How does a small protein hold on to a surface where greasy side chains lie among polar and charged ones? Covering the nonpolar groups shields them from water, but any polar group buried along with them needs a new partner. That is the problem posed by this site on a DUF222 domain-containing protein from Mycobacteriaceae. The structures here are models, so every effect on binding is a prediction.

The target sequence is: MHPIDRLEMLFGDLAELTAQRNAIDARIVEIAAEIDRDNLRGFTGARSMSALIAWKTGTTKRNADTVVAIAERLEEFPRCIEALREGRLSLDQVGVIAEGAADGSDAHYAQLAAGATVNHCVPRSNSHRDRNRNTNPRRLSGP

The starting design, a 63-residue minibinder, is: MSFKERVVRRFRELGEDDDARIASRIPARELAVFVEVAYIGTGDLDEALEIVAISYDREERAR

Backbone model:
Amino acid sequence: MHPIDRLEMLFGDLAELTAQRNAIDARIVEIAAEIDRDNLRGFTGARSMSALIAWKTGTTKRNADTVVAIAERLEEFPRCIEALREGRLSLDQVGVIAEGAADGSDAHYAQLAAGATVNHCVPRSNSHRDRNRNTNPRRLSGP
Amino acid sequence: MSFKERVVRRFRELGEDDDARIASRIPARELAVFVEVAYIGTGDLDEALEIVAISYDREERAR
């Protein structure tokens, strides 16, 4: 097997595995939101939601802070959370949105991030064949 | 120099005056979020800037 073909197979595996991890992260975010909304942390003795999430998931505080930031704004970003659940966005991407985005911007950021993922994770094998056929890409809109 | 000013300058360095103009009108916080999200997805700053510019150009044309 050519090294390039093997690399493409490994990248396909990584894409599938990261999509699965993103779906798991979406569920973890939803659990964090439920714990926070219903004030369940107090029964655990954890001093903060980030401490609780880091403890129960065995992750770094930075990872837990990201989860909590998303969970605190969960209802503002249903499209971004769906993208995370479906594996089109990563936890870190949704975390950046949750920490910096204005109210009412969910669809805007979901479309942007899907474009960033699609343009560089879209079927590269298909694009590879299309480039060999010398077809003009139609996704360019100018100026 | 602020992040937004660096982005606008980078577009001008690339000869993309329309993209520089579009970027200059985006609120600085919103621009920073867009570029970071695109950078996470691409691993390359110039590619991330291109994606952001395309997204905003489409929205301006839709108005």

The binder meets the target with its third and fourth helices. Mutations are always in the binder, and each mutant is compared with the parent sequence, meaning the best design so far.

What happens when R29L and G41A put nonpolar groups on helix 3? R29 only grazes the target's G100, and G41 just reaches its Q93 and A116. The mutant ranks far lower, and its placement on the target becomes uncertain. Losing the arginine's charge or crowding the glycine's space could be responsible, but the two cannot be separated.

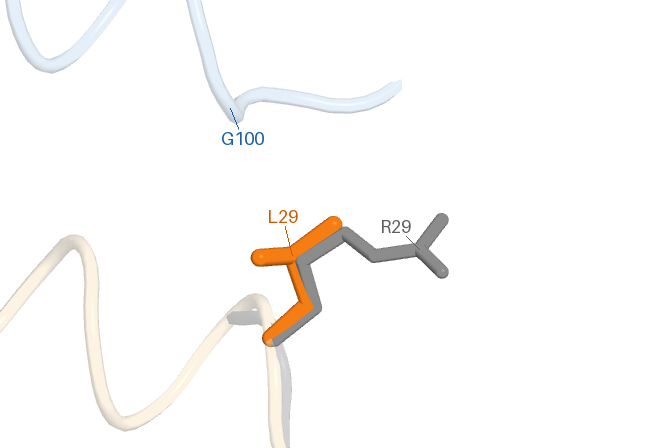
R29L near the target's G100, overlaid on the parent's pose, with the old side chain gray, the new one orange and target residues blue. Here and below, any dashes link polar atoms that lie close in one sampled model; the text follows the consensus of the predictions, so the two can differ.

How does the binder take F34I together with E47L? F34, on helix 3, rests against the target's H108, Y109 and L112, while E47, on helix 4, brushes its H120. The pair is predicted to destabilize the complex. The binder shifts, I34 keeps only L112, and L47 finds no steady partner. A shorter, branched side chain may lack the reach needed at 34, though E47L could contribute.

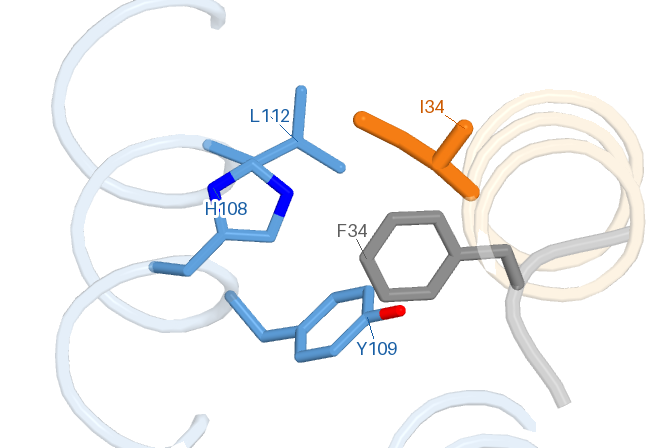
F34I with the target's H108, Y109 and L112.

What does A38I do on helix 3, where the alanine makes only glancing contact with the target's A116? This mutant ranks far lower. It has no dependable bound arrangement, and a plausible reading is that the gap accommodates a methyl group but little more.

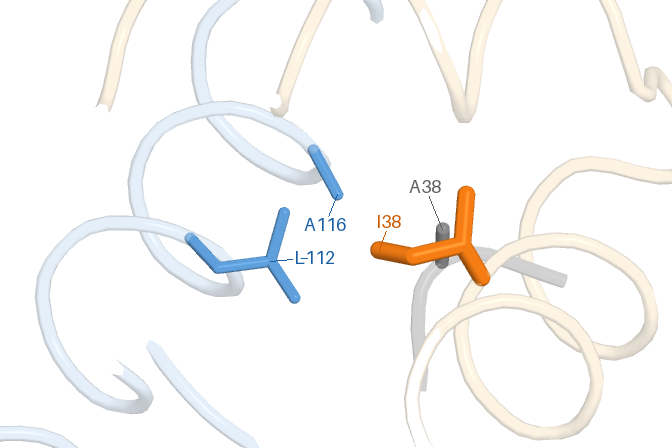
A38I overlaid on the parent's pose, near the target's L112 and A116.

Can I40A be combined with S55R? I40, on helix 3, lies against the target's D92 and Q93, and S55, on helix 4, against its L112. The predicted result is a much less stable complex, with no clear docking position. Alanine gives up surface and arginine brings bulk and charge beside a leucine, so either might be the cause.

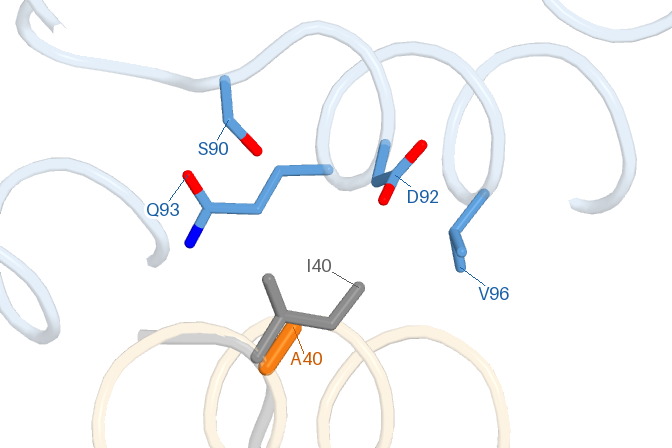
I40A overlaid on the parent's pose, near the target's S90, D92, Q93 and V96.

How much does a hydroxyl in place of a methyl matter in V37T? V37, on helix 3, nestles among the target's Q93, V96 and I97 and makes a backbone hydrogen bond with Q93. The ranking drops steeply, and the binder can no longer be placed reliably. Since threonine has nearly the same shape as valine, the likely cost is burying a polar group in a mostly nonpolar patch.

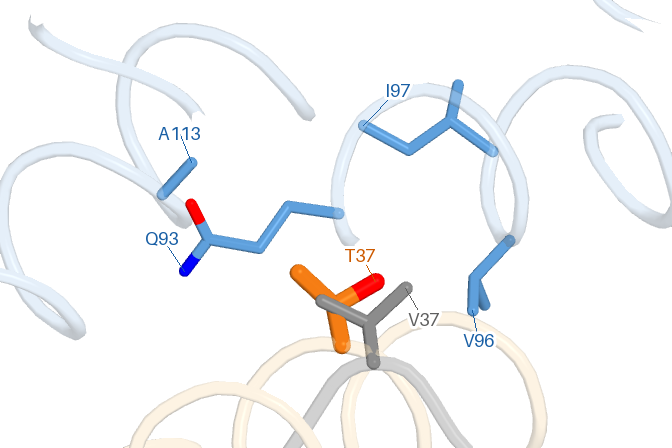
V37T with the target's Q93, V96, I97 and A113.

What about I40T and S55G, at the positions touching the target's D92 and Q93 and its L112, respectively? This mutant ranks far lower too, and its bound position is in doubt. Threonine is smaller and more polar than isoleucine, while glycine removes a side chain and tends to loosen a helix. Both could play a part.

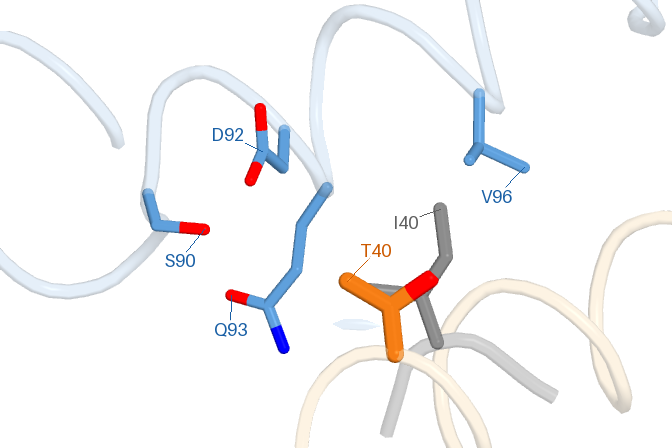
I40T with the target's S90, D92, Q93 and V96.

And I40V alone, which takes one carbon from the side chain beside the target's D92 and Q93? It is predicted to destabilize the complex, again leaving the placement unsettled. Every shorter residue tried at 40 appears in a lower-ranking mutant, which suggests that isoleucine's full length matters in this parent.

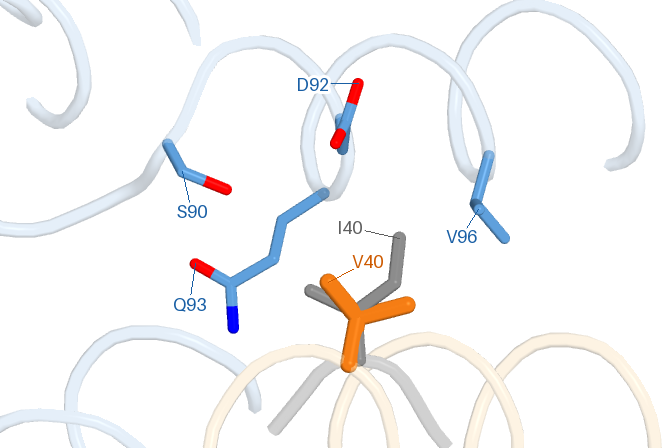
I40V with the target's S90, D92, Q93 and V96.

What follows from Y56W on helix 4, where the tyrosine both leans on and hydrogen-bonds to the target's H108? The mutant ranks far higher and becomes the parent sequence. W56 still lies against H108, although neither it nor the binder's E59 now hydrogen-bonds there. As the binder moves, its E50 forms a salt bridge with the target's R133, its S55 reaches Q111, and its E59 reaches A107. The broader ring probably offers a better surface for the histidine and helps reseat the helix.

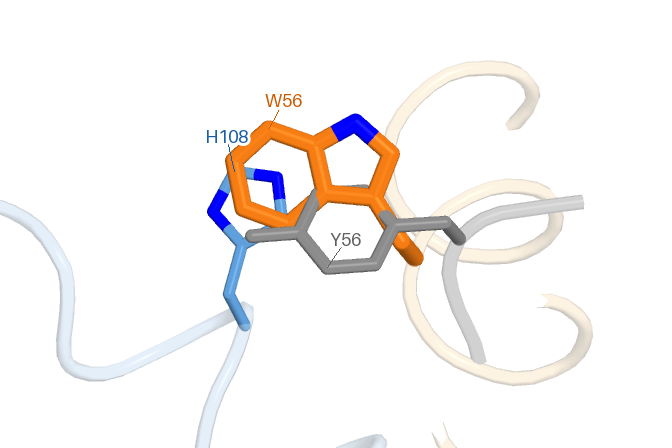
Y56W beside the target's H108, with the earlier binder overlaid on the new pose.

Does I51V matter on helix 4, where the isoleucine now covers the target's G115 and A116? The ranking is essentially unchanged, and the parent stays. In a shifted arrangement, V51 touches the target's H128 instead, and the binder's E47 hydrogen-bonds to that histidine. The new contacts may offset the lost ones.

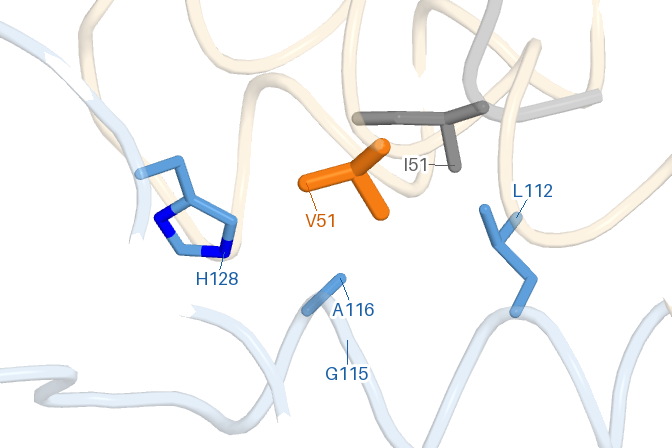
I51V with the target's L112, G115, A116 and H128.

What if V33T adds polarity while E59V removes charge? V33, on helix 3, meets the target's V96, G100 and Y109, and E59, on helix 4, meets its A107, H108 and Q111. Together they are predicted to stabilize the complex, and both are carried forward. T33 keeps the same neighbors, V59 retains H108 and Q111, and the binder shifts, losing the salt bridge from its E50 to the target's R133. Valine may be easier to shield from water than glutamate, but this pair alone cannot assign the credit.

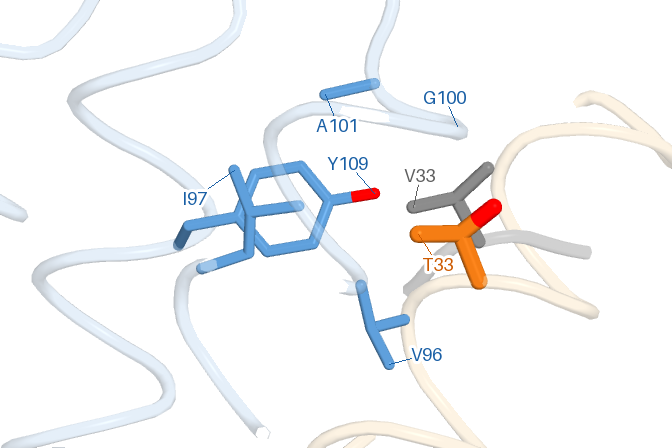
V33T with the target's V96, I97, G100, A101 and Y109.

How does T33Y fare where the threonine touches the target's V96, G100 and Y109? It ranks about level with the parent, which is retained. Y33 lies over the target's E99 and G100. After a shift, the binder's R29 hydrogen-bonds to the G100 backbone and its V52 meets L112, while its V37 loses I97. The ring seems to be accommodated through an even trade of contacts.

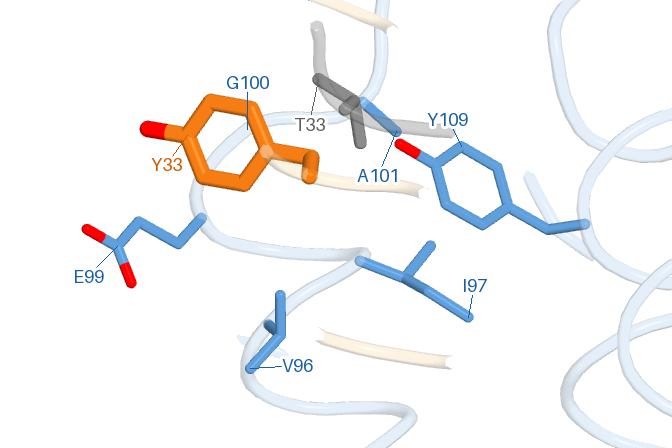
T33Y with the target's V96, I97, E99, G100, A101 and Y109.

What comes of E36I on helix 3, where the glutamate lies against the target's V96? Predicted stability hardly moves, and the mutation is not kept. The binder adjusts, but I36 touches the same valine. The glutamate's carbon stem may already supply what this contact needs.

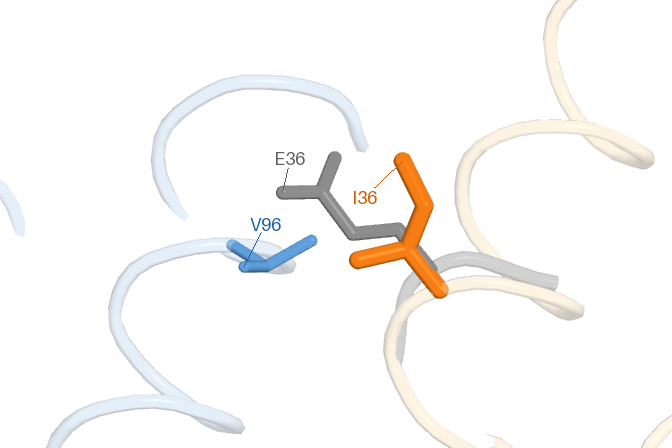
E36I with the target's V96.

What does the reversal T33V reveal about the contact with the target's V96, G100 and Y109? The ranking holds steady, so the parent keeps T33. Valine has the same neighbors as threonine. Because undoing V33T makes little difference, the earlier gain probably comes from E59V.

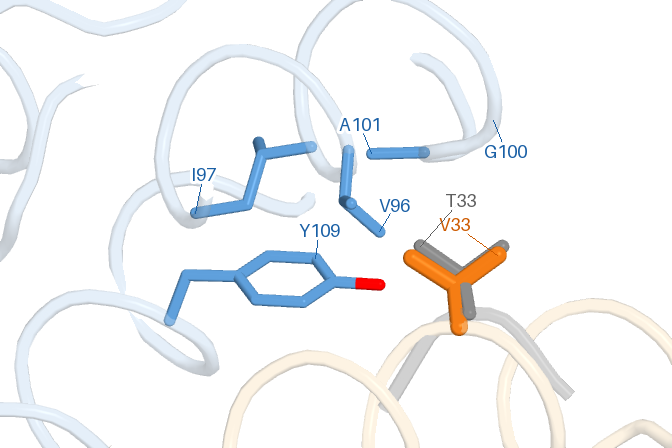
T33V with the target's V96, I97, G100, A101 and Y109.

Where do E16P and E30H lead? E16 sits in a loop with no steady target contact, whereas E30, on helix 3, hydrogen-bonds to the target's Y109 and the backbone of its A102. The mutant ranks lower. P16 makes no steady contact either, and H30 touches A102 without those bonds. In the shifted complex, the binder's R29 reaches A102 and its F34 makes a backbone hydrogen bond with Y109. These may not replace the carboxylate's bonds, though the proline could also disturb the loop.

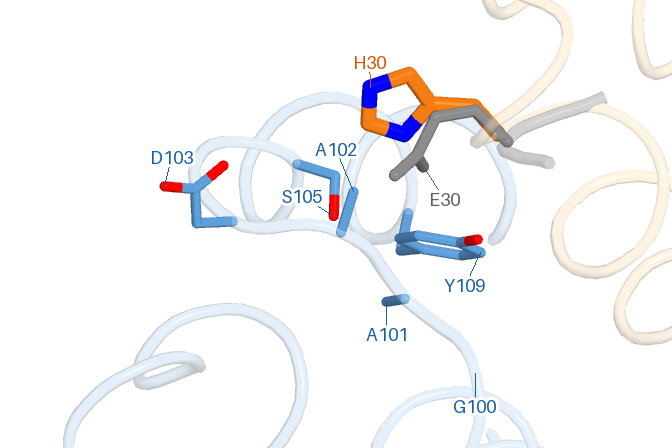
E30H with the target's G100, A101, A102, D103, S105 and Y109.

How do the conservative mutations I51L and R58K play out on helix 4? In this parent, I51 touches the target's G115 and R58 its Q111. The mutant ranks higher and is the new parent sequence. With the binder repositioned, L51 spans L112, G115 and A116, while K58 stays by Q111. Leucine branches farther from the backbone and may fit this nonpolar stretch better, although the lysine's share is unknown.

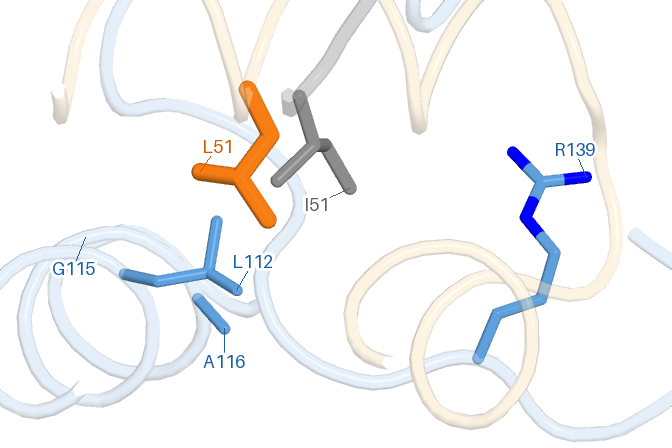
I51L with the target's L112, G115, A116 and R139.

What happens when W56T puts a small polar side chain where tryptophan rests on the target's H108? It is predicted to destabilize the complex greatly. T56 touches H108 and even hydrogen-bonds to it, but the binder moves. Its I40 gains the target's D92, its V59 loses A107, and its E30 and E60 lose hydrogen bonds to A102 and H108, respectively. Taken with Y56W, this suggests that a broad ring matters more here than a hydrogen bond.

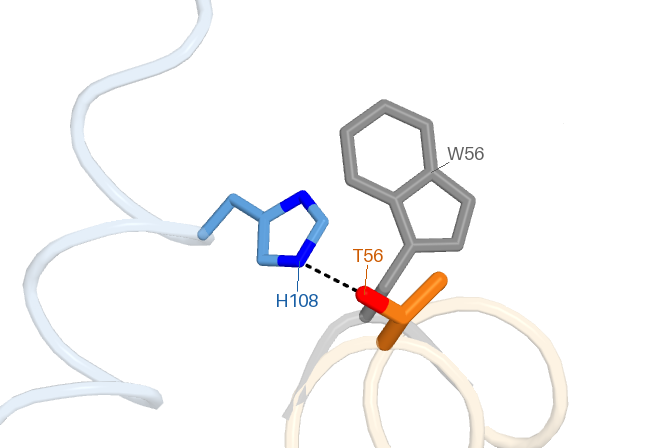
W56T with the target's H108.

What is the effect of E47R with V59Y, both on helix 4? E47 has no steady partner, and V59 contacts the target's A107, H108 and Q111. The mutant falls far below the parent in rank. The binder shifts, R47 remains unpartnered, and Y59 keeps A107 and H108 but loses Q111. The ring may be too bulky, or the reversed charge may be unwelcome near the target's arginines; the contacts do not settle it.

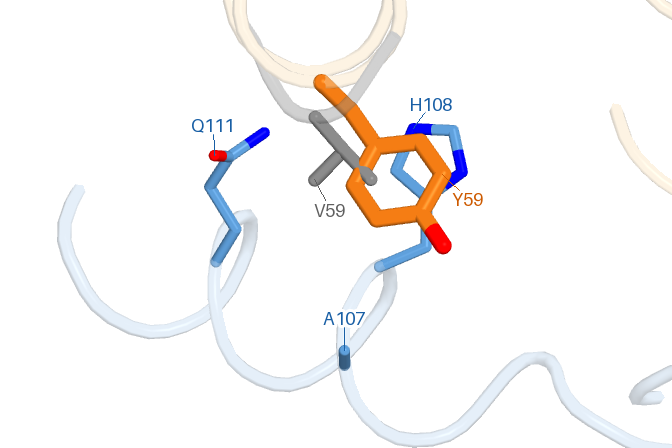
V59Y with the target's A107, H108 and Q111.

How does F34M change things, with the phenylalanine now touching the target's H108 and Y109? It is predicted to stabilize the complex and joins the parent sequence. M34 reaches L112 as well, and as the binder resettles, its E30 hydrogen-bonds to Y109 and its E47 forms a salt bridge with R124. A long, flexible chain can probably follow this surface better than a rigid ring or the shorter isoleucine.

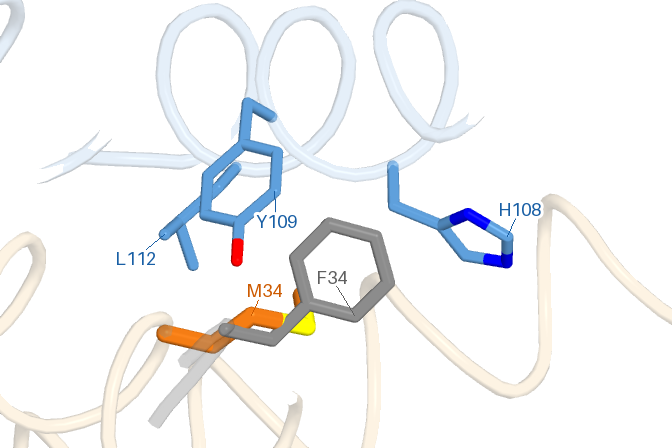
F34M with the target's H108, Y109 and L112.

What do D19E and E50Q do? D19, on helix 2, has no steady target contact, while E50, on helix 4, forms a salt bridge with the target's R129. The mutant ranks about the same, and the parent stands. Neither new residue has a steady partner, and a shift also breaks the bridge from the binder's E47 to the target's R124. These charge pairs may add little, perhaps because water competes for them.

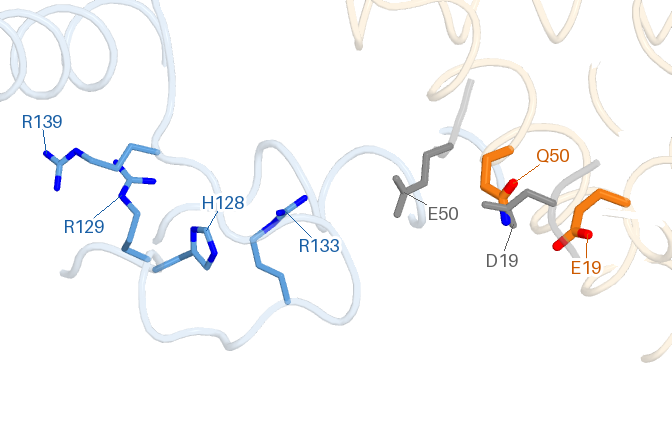
E50Q and D19E with the target's H128, R129, R133 and R139.

The best design overall carries V33T, F34M, I51L, Y56W, R58K and E59V. It ranks far higher than the start, and its interface is modeled with confidence.

Its sequence is: MSFKERVVRRFRELGEDDDARIASRIPARELATMVEVAYIGTGDLDEALELVAISWDKVERAR

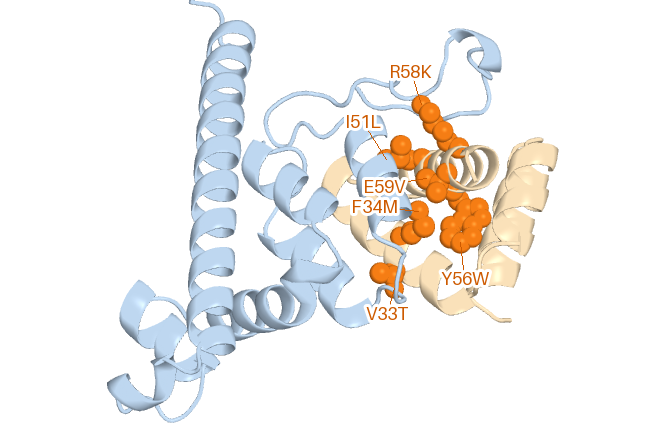
The final complex, with the target pale blue, the binder pale orange and side chains that differ from the start as orange spheres.

The predictions favor a binder that covers the target's Q93, V96, I97, H108, Y109 and L112 with closely fitted, mostly nonpolar side chains. On binder helix 3, that means flexible methionine at 34, valine at 37, small alanine at 38 and full-length isoleucine at 40. On helix 4, the clearest preference is for a broad aromatic ring at 56 against the target's H108. Compact valine at 59 is probably helpful, and leucine at 51 is favored in company with lysine at 58. Glutamate at 30 appears worth keeping for its hydrogen bonds to the target's A102 and Y109.

Binder positions 33 and 36 are tolerant, and the salt bridges to the target's arginines seem dispensable. The changes to avoid, by these predictions, are a hydroxyl at 37, bulk at 38, and shorter side chains at 40 or 56.